Biochemist: The target is a family 28 glycosyltransferase from Bacillaceae: MIFVTVGTQKFQFNRLFKELDNLCENNLIEKEIVAQAGYSTYQPTSFPIHKILPSKLMNKYFNEANFIITHGGTSSIFQALNLEKKVIVVPRLKKFNEHIDDHQIEICEILESQEYITVVWEIENLHQKILESKNKKFRVYKPTSKTLVNEIVKYAEEI

The starting design is an 84-residue minibinder: GKLVIIVTIDFKDSDGDPYTLQIIIEDDEDGDPDILDIVAIVPDENGNVVDIVYIKFDINDDDEDDPDNRLARLLIKIAEKAQQ

Here is the predicted structure of the unmutated complex.
Amino acid sequence: MIFVTVGTQKFQFNRLFKELDNLCENNLIEKEIVAQAGYSTYQPTSFPIHKILPSKLMNKYFNEANFIITHGGTSSIFQALNLEKKVIVVPRLKKFNEHIDDHQIEICEILESQEYITVVWEIENLHQKILESKNKKFRVYKPTSKTLVNEIVKYAEEI
Amino acid sequence: GKLVIIVTIDFKDSDGDPYTLQIIIEDDEDGDPDILDIVAIVPDENGNVVDIVYIKFDINDDDEDDPDNRLARLLIKIAEKAQQ
């Protein structure tokens, strides 16, 4: 199954759900989709959406997913990477009135350039990027060591 | 609405290796800011980014000696100093 999660910010992300619904209607992607859509108002015909999911169900769907589609929230991306899931990121963009600003773009660019994730910069490429990611070997993300955390603490204590 | 602030701090570890910390803060319109995430951006010797590391911490706290709680307090201190 595909897990789609877009955070709970009070902005629309209908651009994503319209394209996913279109791909399902044309039999280009699987229809077994669990979608946490936040405040998005578009109602897909091909799969159900949830506005908010409790953390227990969120964790369940992260674990069960074949791959994850997300909005570019740092915590969602790294939750998926810690589970060694393939991650397709469709960043929320200010130009589409989907976010206050474009602060996550830099992190998404780094994660893409380091081959941790696939990023869909143009929604019309969503299907192509899904297909490409199925055959791509991604860099395996290793959670930070306690050593780096201790170095950060040491730095902070000296200032 | 919510406001997101990124505080960027350059530091070196005890081996002299450089890192760029990004402290991601969510500020509610009506409340105190919360630290959401910390990432460490890892450059090579030429300044090119070669990795990014997520720094997870747990702010749910019954114990002041818990390393995650100590980190949360220090991150608040870092964010306050960076805004001066």

How does it sit?

Structural biologist: All the structures and outcomes here are computed rather than measured, so real binding may differ. The binder has four strands and a helix. Its Phe11, Leu21, Leu71 and Ile78 lie against the target's C-terminal stretch, from Leu148 to Ile159. Its Ile52 meets target Ile107 and Tyr116, its Tyr54 meets target Thr74 and Phe78, and its Val4 and Ile6 rest on target His103.

Biochemist: Take that as the reference, to be replaced whenever a design beats it. Would glutamate in place of Asp37, with phenylalanine in place of Tyr54, give me a better binder?

Structural biologist: No, an equivalent one is predicted. The longer Glu37 hydrogen-bonds to target Thr74, which aspartate only touched. Phe54 keeps tyrosine's packing against target Thr74 and Phe78 and its backbone bond to target Tyr141, so the hydroxyl looks dispensable. Neither mutation is kept.

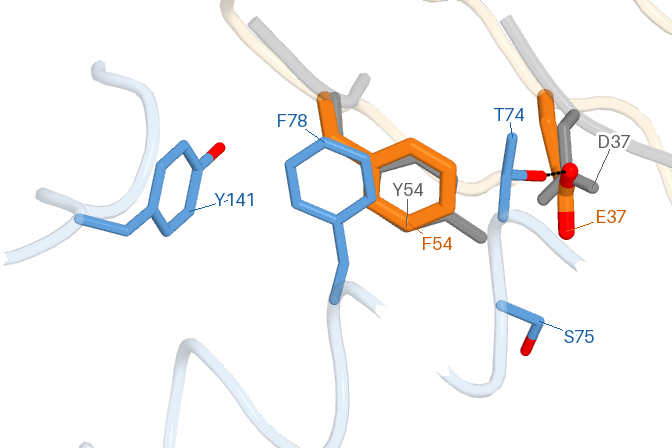
Glutamate in place of Asp37 and phenylalanine in place of Tyr54, with old side chains gray, new ones orange, and target Thr74, Ser75, Phe78 and Tyr141 blue. These views use one predicted model apiece and draw its polar contacts as dashes; a bond that most other predictions lack is treated as absent in the text.

Biochemist: Phenylalanine in place of Leu74: gain, loss or wash?

Structural biologist: A predicted wash. This binder helix position still touches target Ala156 and trades target Glu157 for Ile159. The ring seems to fit without adding anything.

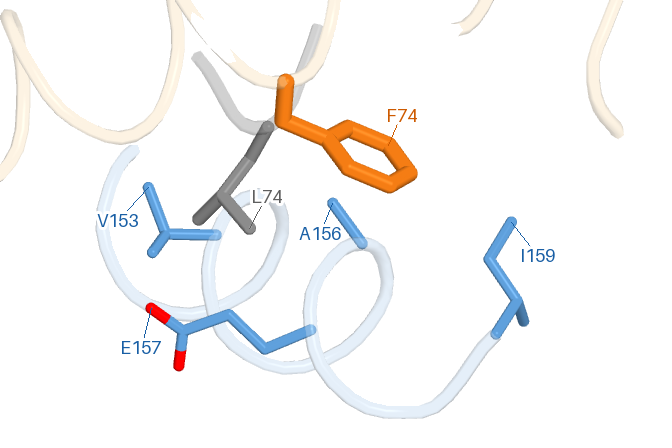
Phenylalanine in place of Leu74, near target Ala156, Glu157 and Ile159.

Biochemist: Can lysine in place of Ile6 out-bind the reference?

Structural biologist: Yes, by a wide predicted margin. On the first strand, isoleucine leaned on target His103, whereas lysine forms a salt bridge with target Glu106. The binder shifts, bringing its Gly1 and Leu3 onto that histidine while giving up some hydrophobic contacts elsewhere. Pairing opposite charges plausibly drives the improvement. This becomes the reference.

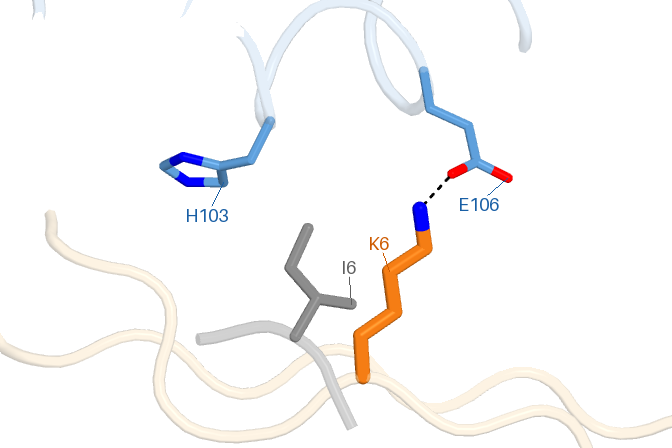
Lysine in place of Ile6, near target His103 and Glu106.

Biochemist: What affinity change is expected from proline in place of Lys2?

Structural biologist: A large decrease. Lys2, in the N-terminal loop, had no lasting contact, and proline only grazes target Gln9 and Ile100. The binder moves, and its Gly1 and Leu3 let go of target His103. Losing that hold may contribute, though the cause is uncertain.

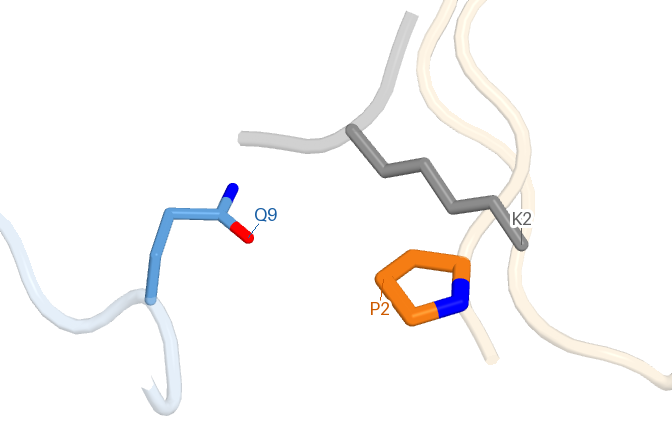
Proline in place of Lys2, near target Gln9, with the old binder laid onto the new pose.

Biochemist: True or false: binding changes little with arginine in place of both Leu3 and Leu71, and leucine in place of Asp37.

Structural biologist: False; predicted binding deteriorates sharply. Arg3 loses leucine's contact with target His103. Leu71 lay against target Leu148 and Ile152, while Arg71 meets Val153 in a shifted pose. Position 37 stays marginal. Putting charges where leucines packed is a likely cost, but no single mutation can be blamed.

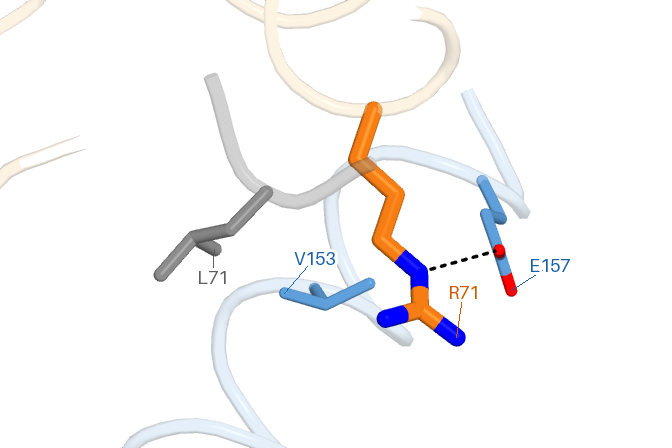
Arginine in place of Leu71, near target Val153 and Glu157, with the old binder laid onto the new pose.

Biochemist: Would alanine in place of Leu74 give me a better binder?

Structural biologist: No, a comparable one in the model. Alanine still reaches target Ile152 and Val153, though no longer Ala156, so bulk here appears optional. The reference stands.

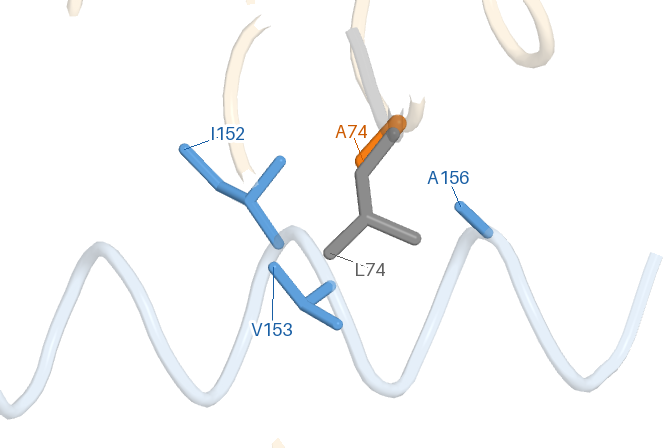
Alanine in place of Leu74, near target Ile152, Val153 and Ala156.

Biochemist: A quick check on histidine in place of Asp13 with aspartate in place of Ser14: gain, loss or wash?

Structural biologist: A predicted loss. Asp13 sat close to the like charge of target Glu151, but Ser14 hydrogen-bonded to that glutamate through both backbone and side chain. Neither new residue holds a contact. Breaking those bonds while putting a new acid in the loop probably outweighs any relief from repulsion.

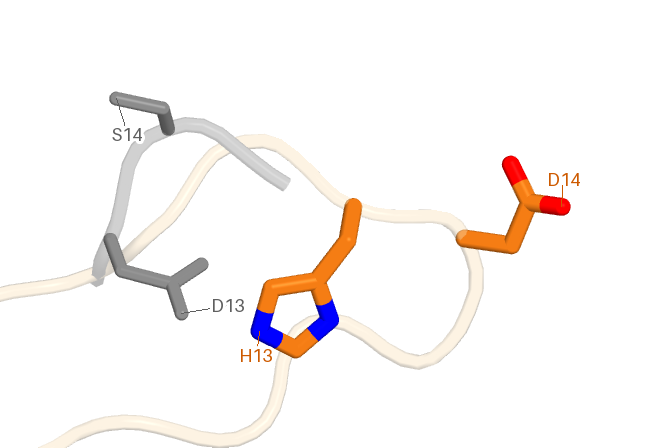
Histidine in place of Asp13 and aspartate in place of Ser14, with the old binder laid onto the new pose.

Biochemist: Can proline in place of Lys2, together with arginine in place of Pro43, beat the reference?

Structural biologist: Yes, it is predicted to. Neither old residue had a stable contact; now Pro2 brushes target His103 and Arg43, on the third strand, brushes target Ile110. Binder Ile52 gains a backbone bond to target Tyr141, and binder Ile24 meets target Ile107. Since Pro2 alone fares badly, replacing Pro43 makes the difference in this pairing, perhaps by freeing the strand's backbone; such light contacts hardly explain it. Both mutations enter the reference.

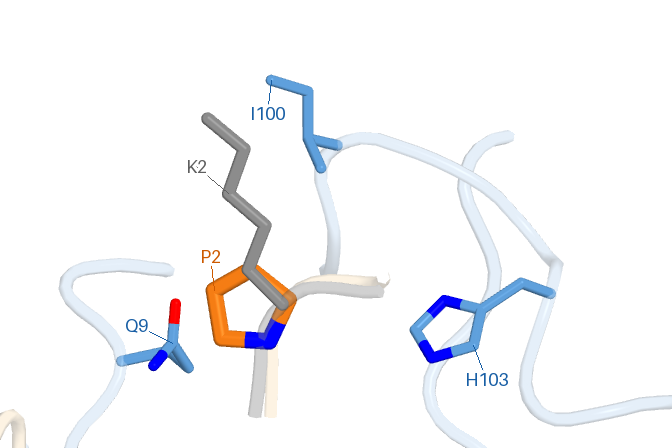
Proline in place of Lys2, near target Gln9, Ile100 and His103.

Biochemist: How is affinity expected to change with valine in place of Ile9, leucine in place of Asp51 and alanine in place of Leu74?

Structural biologist: It rises in the prediction. On the fourth strand, Asp51 touched target Leu148, and leucine covers both that residue and target Thr144. Val9 loses isoleucine's contact with target Tyr155, while position 74 stays on target Val153. Exchanging a charge for a hydrophobic group beside a target leucine is an attractive explanation, but that mutation is not isolated. All three carry forward.

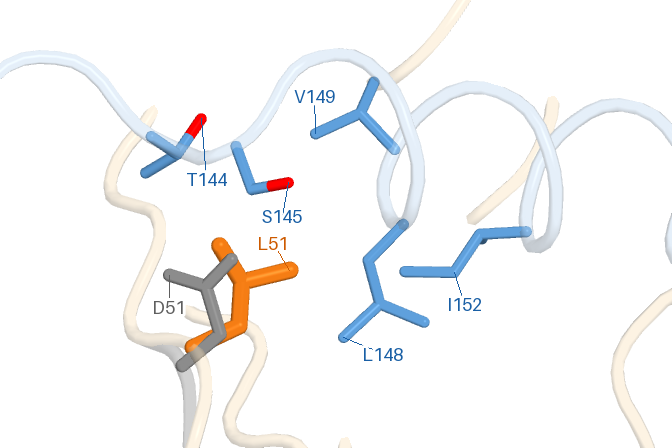
Leucine in place of Asp51, near target Thr144, Ser145 and Leu148.

Biochemist: True or false: valine in place of Glu26 makes little difference.

Structural biologist: False; modelled binding weakens. From the second strand, Glu26 hydrogen-bonds to target Thr74 and His103. Valine touches the histidine but can make neither bond, and binder Gly1 and Leu3 lose their hold there too. The glutamate apparently ties two parts of the target site together, and it stays.

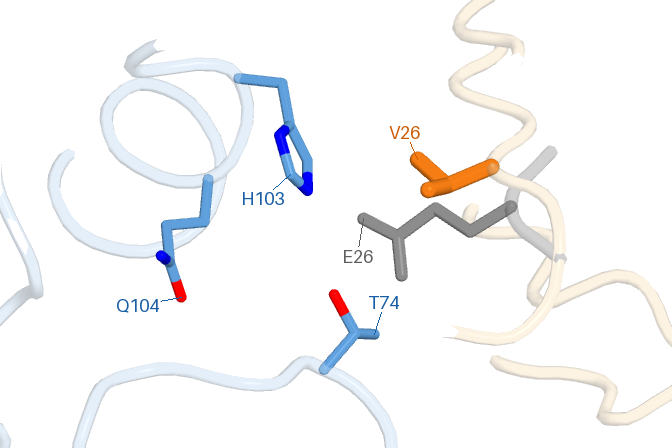
Valine in place of Glu26, near target Thr74, His103 and Gln104.

Biochemist: Would ordering leucine in place of Gln22 with isoleucine in place of Val49 get me a better binder?

Structural biologist: No, the prediction is an equivalent one. Leu22 gives up a hydrogen bond to target Glu106, while Ile49, in a loop, keeps target Gln114 and adds Ile110. The effects may cancel, or both may be small.

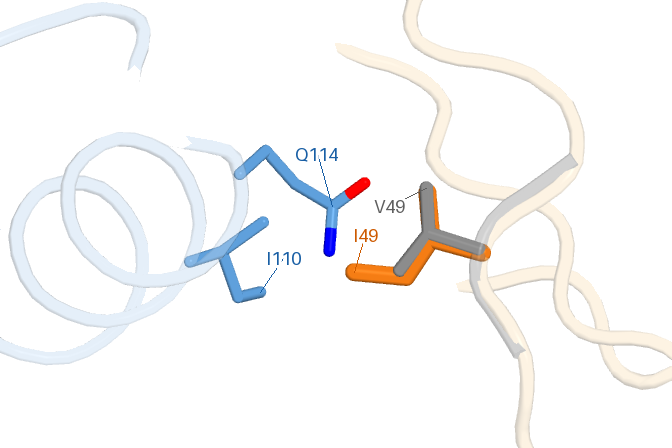
Isoleucine in place of Val49, near target Ile110 and Gln114.

Biochemist: Serine in place of Asp13 and aspartate in place of Glu29: gain, loss or wash?

Structural biologist: A wash, as computed. Ser13 lies against target Glu151 as aspartate did. The shorter Asp29 loses contact with target Gly7 and the side-chain bond to target Thr8, but its backbone still bonds to that threonine, which may suffice.

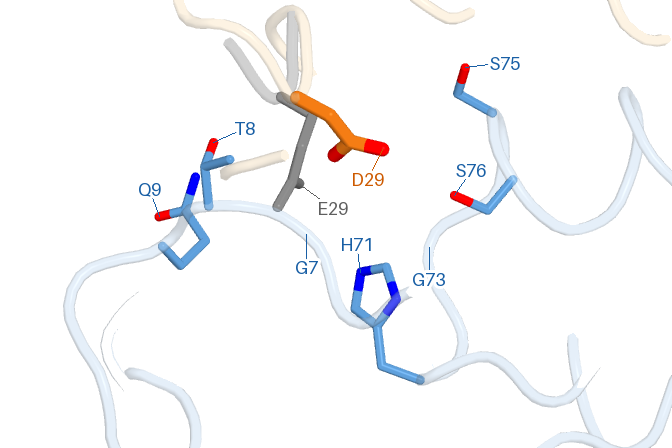
Aspartate in place of Glu29, near target Gly7, Thr8 and Gln9.

Biochemist: Can lysine in place of Gln22, with glutamine in place of Val50, out-bind the reference?

Structural biologist: No, a tie is predicted. Lys22 turns a hydrogen bond with target Glu106 into a salt bridge, and position 50 only skims target Leu148 either way. Binder Lys6 already pairs with that glutamate, so another positive charge may have little to add.

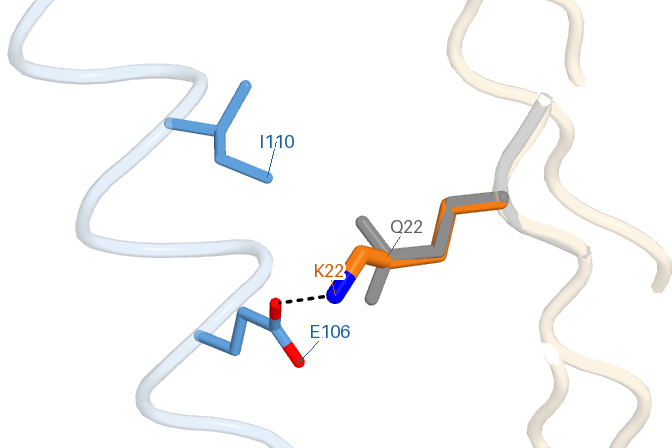
Lysine in place of Gln22, near target Glu106 and Ile110.

Biochemist: What is the expected affinity change for leucine in place of Lys81?

Structural biologist: None to speak of in the model. Both side chains reach from the binder's helix to target Ile159, suggesting that lysine's hydrocarbon stem already supplies the packing leucine offers.

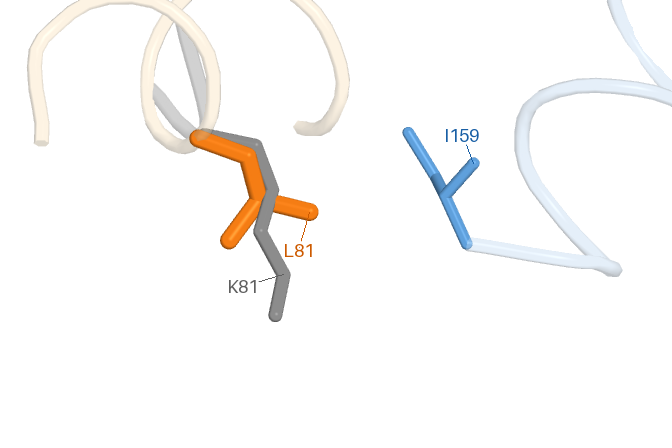
Leucine in place of Lys81, near target Ile159.

Biochemist: True or false: histidine in place of Lys56 hardly alters binding.

Structural biologist: True, by the prediction. This fourth-strand lysine only grazes target Ser75, and histidine makes no persistent contact, so there seems little to lose.

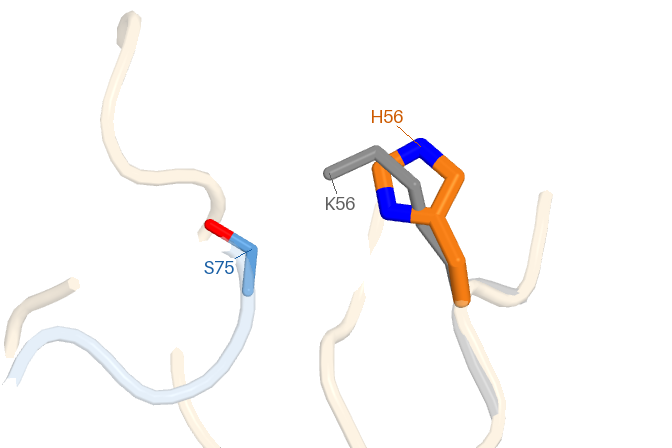
Histidine in place of Lys56, near target Ser75.

Biochemist: Would lysine in place of Arg43 and glycine in place of Leu51 make a better binder?

Structural biologist: No, it is predicted to be about as good. Lys43 drops a faint contact with target Ile110, and Gly51 scarcely reaches target Thr144 and Leu148, while binder Val39 picks up packing elsewhere. That cautions against crediting leucine's bulk for the earlier gain. If position 51 contributed, removing aspartate may have mattered more.

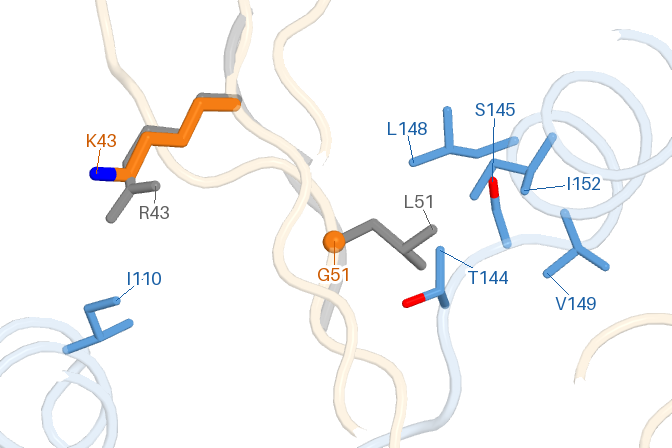
Lysine in place of Arg43 and glycine in place of Leu51, near target Ile110, Thr144 and Leu148.

Biochemist: Gain, loss or wash for leucine in place of Asp10?

Structural biologist: A computed wash. Either residue at this first-strand position only brushes target Tyr155, so the added hydrophobic surface probably goes unused.

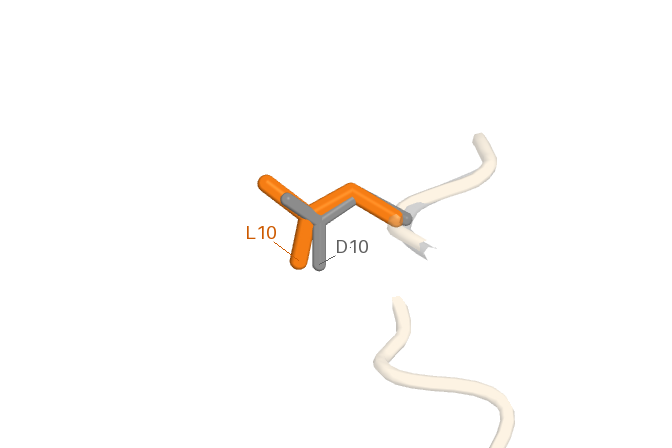
Leucine in place of Asp10, with no target residue close enough to draw.

Biochemist: Can glutamine in place of Tyr54, with valine in place of Ile78, outdo the reference?

Structural biologist: No, they come out level in the prediction. Gln54 keeps target Phe78 but loses Thr74, Ser75 and the backbone bond to Tyr141. Val78 retains isoleucine's contacts with target Tyr155, Ala156 and Ile159. Binder Glu26 and Glu29 change partners, which might compensate, but the contacts leave it unclear why losing the ring is tolerated.

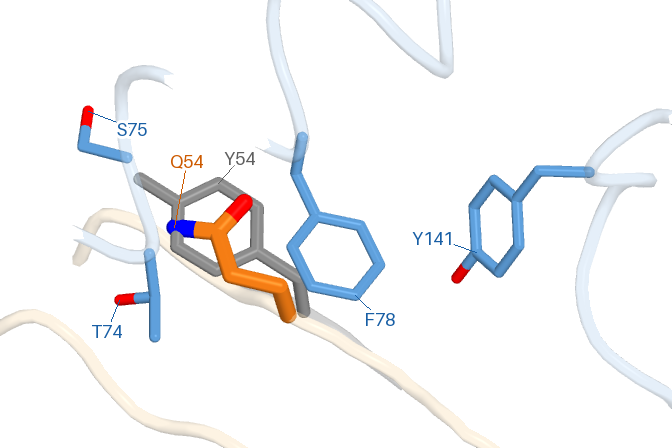
Glutamine in place of Tyr54, near target Thr74, Ser75, Phe78 and Tyr141.

Biochemist: Which design ranks best overall?

Structural biologist: The one carrying Pro2, Lys6, Val9, Arg43, Leu51 and Ala74. It is predicted to bind far better than the start, with a confidently modelled interface: GPLVIKVTVDFKDSDGDPYTLQIIIEDDEDGDPDILDIVAIVRDENGNVVLIVYIKFDINDDDEDDPDNRLARALIKIAEKAQQ

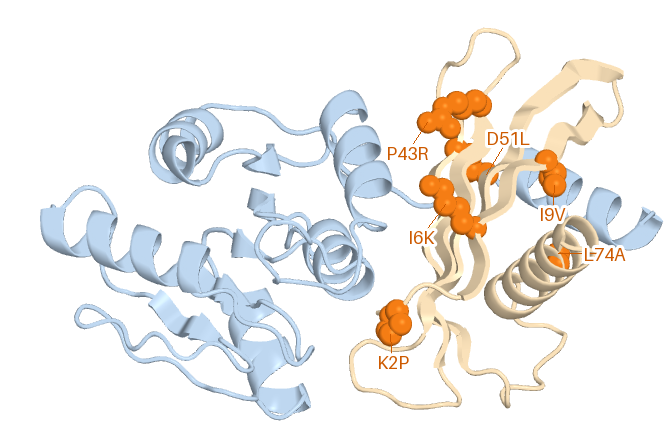
The whole final complex, with the target pale blue, the binder pale orange and side chains that differ from the start as orange spheres.

Biochemist: So what does this target want from a binder?

Structural biologist: The predictions favor specific polar partners alongside a broad hydrophobic contact. The clearest preferences, each isolated by a single mutation, are lysine at binder position 6, pairing with target Glu106, and glutamate at 26, hydrogen-bonding to target Thr74 and His103. Designs with several mutations also suggest keeping binder Ser14 for target Glu151 and binder Leu3 against target His103.

The hydrophobic contact comes from binder Phe11, Tyr19, Leu21, Leu71 and Ile78 along the target's C-terminal stretch, and binder Ile52 and Tyr54 around target Phe78, though several of these are never varied. Size is negotiable in places: binder position 74 accepts alanine, leucine or phenylalanine, and designs with Gly51, or Gln54 and Val78, hold level.

The predictions argue against trading the hydrogen bonds at binder position 26 for a small hydrophobic group, and against Pro2 while Pro43 remains. Less certainly, they disfavor an acid at 14 and arginine at 3 or 71. A second lysine for target Glu106, or leucine at binder position 10 or 81, brings no evident gain in predicted binding.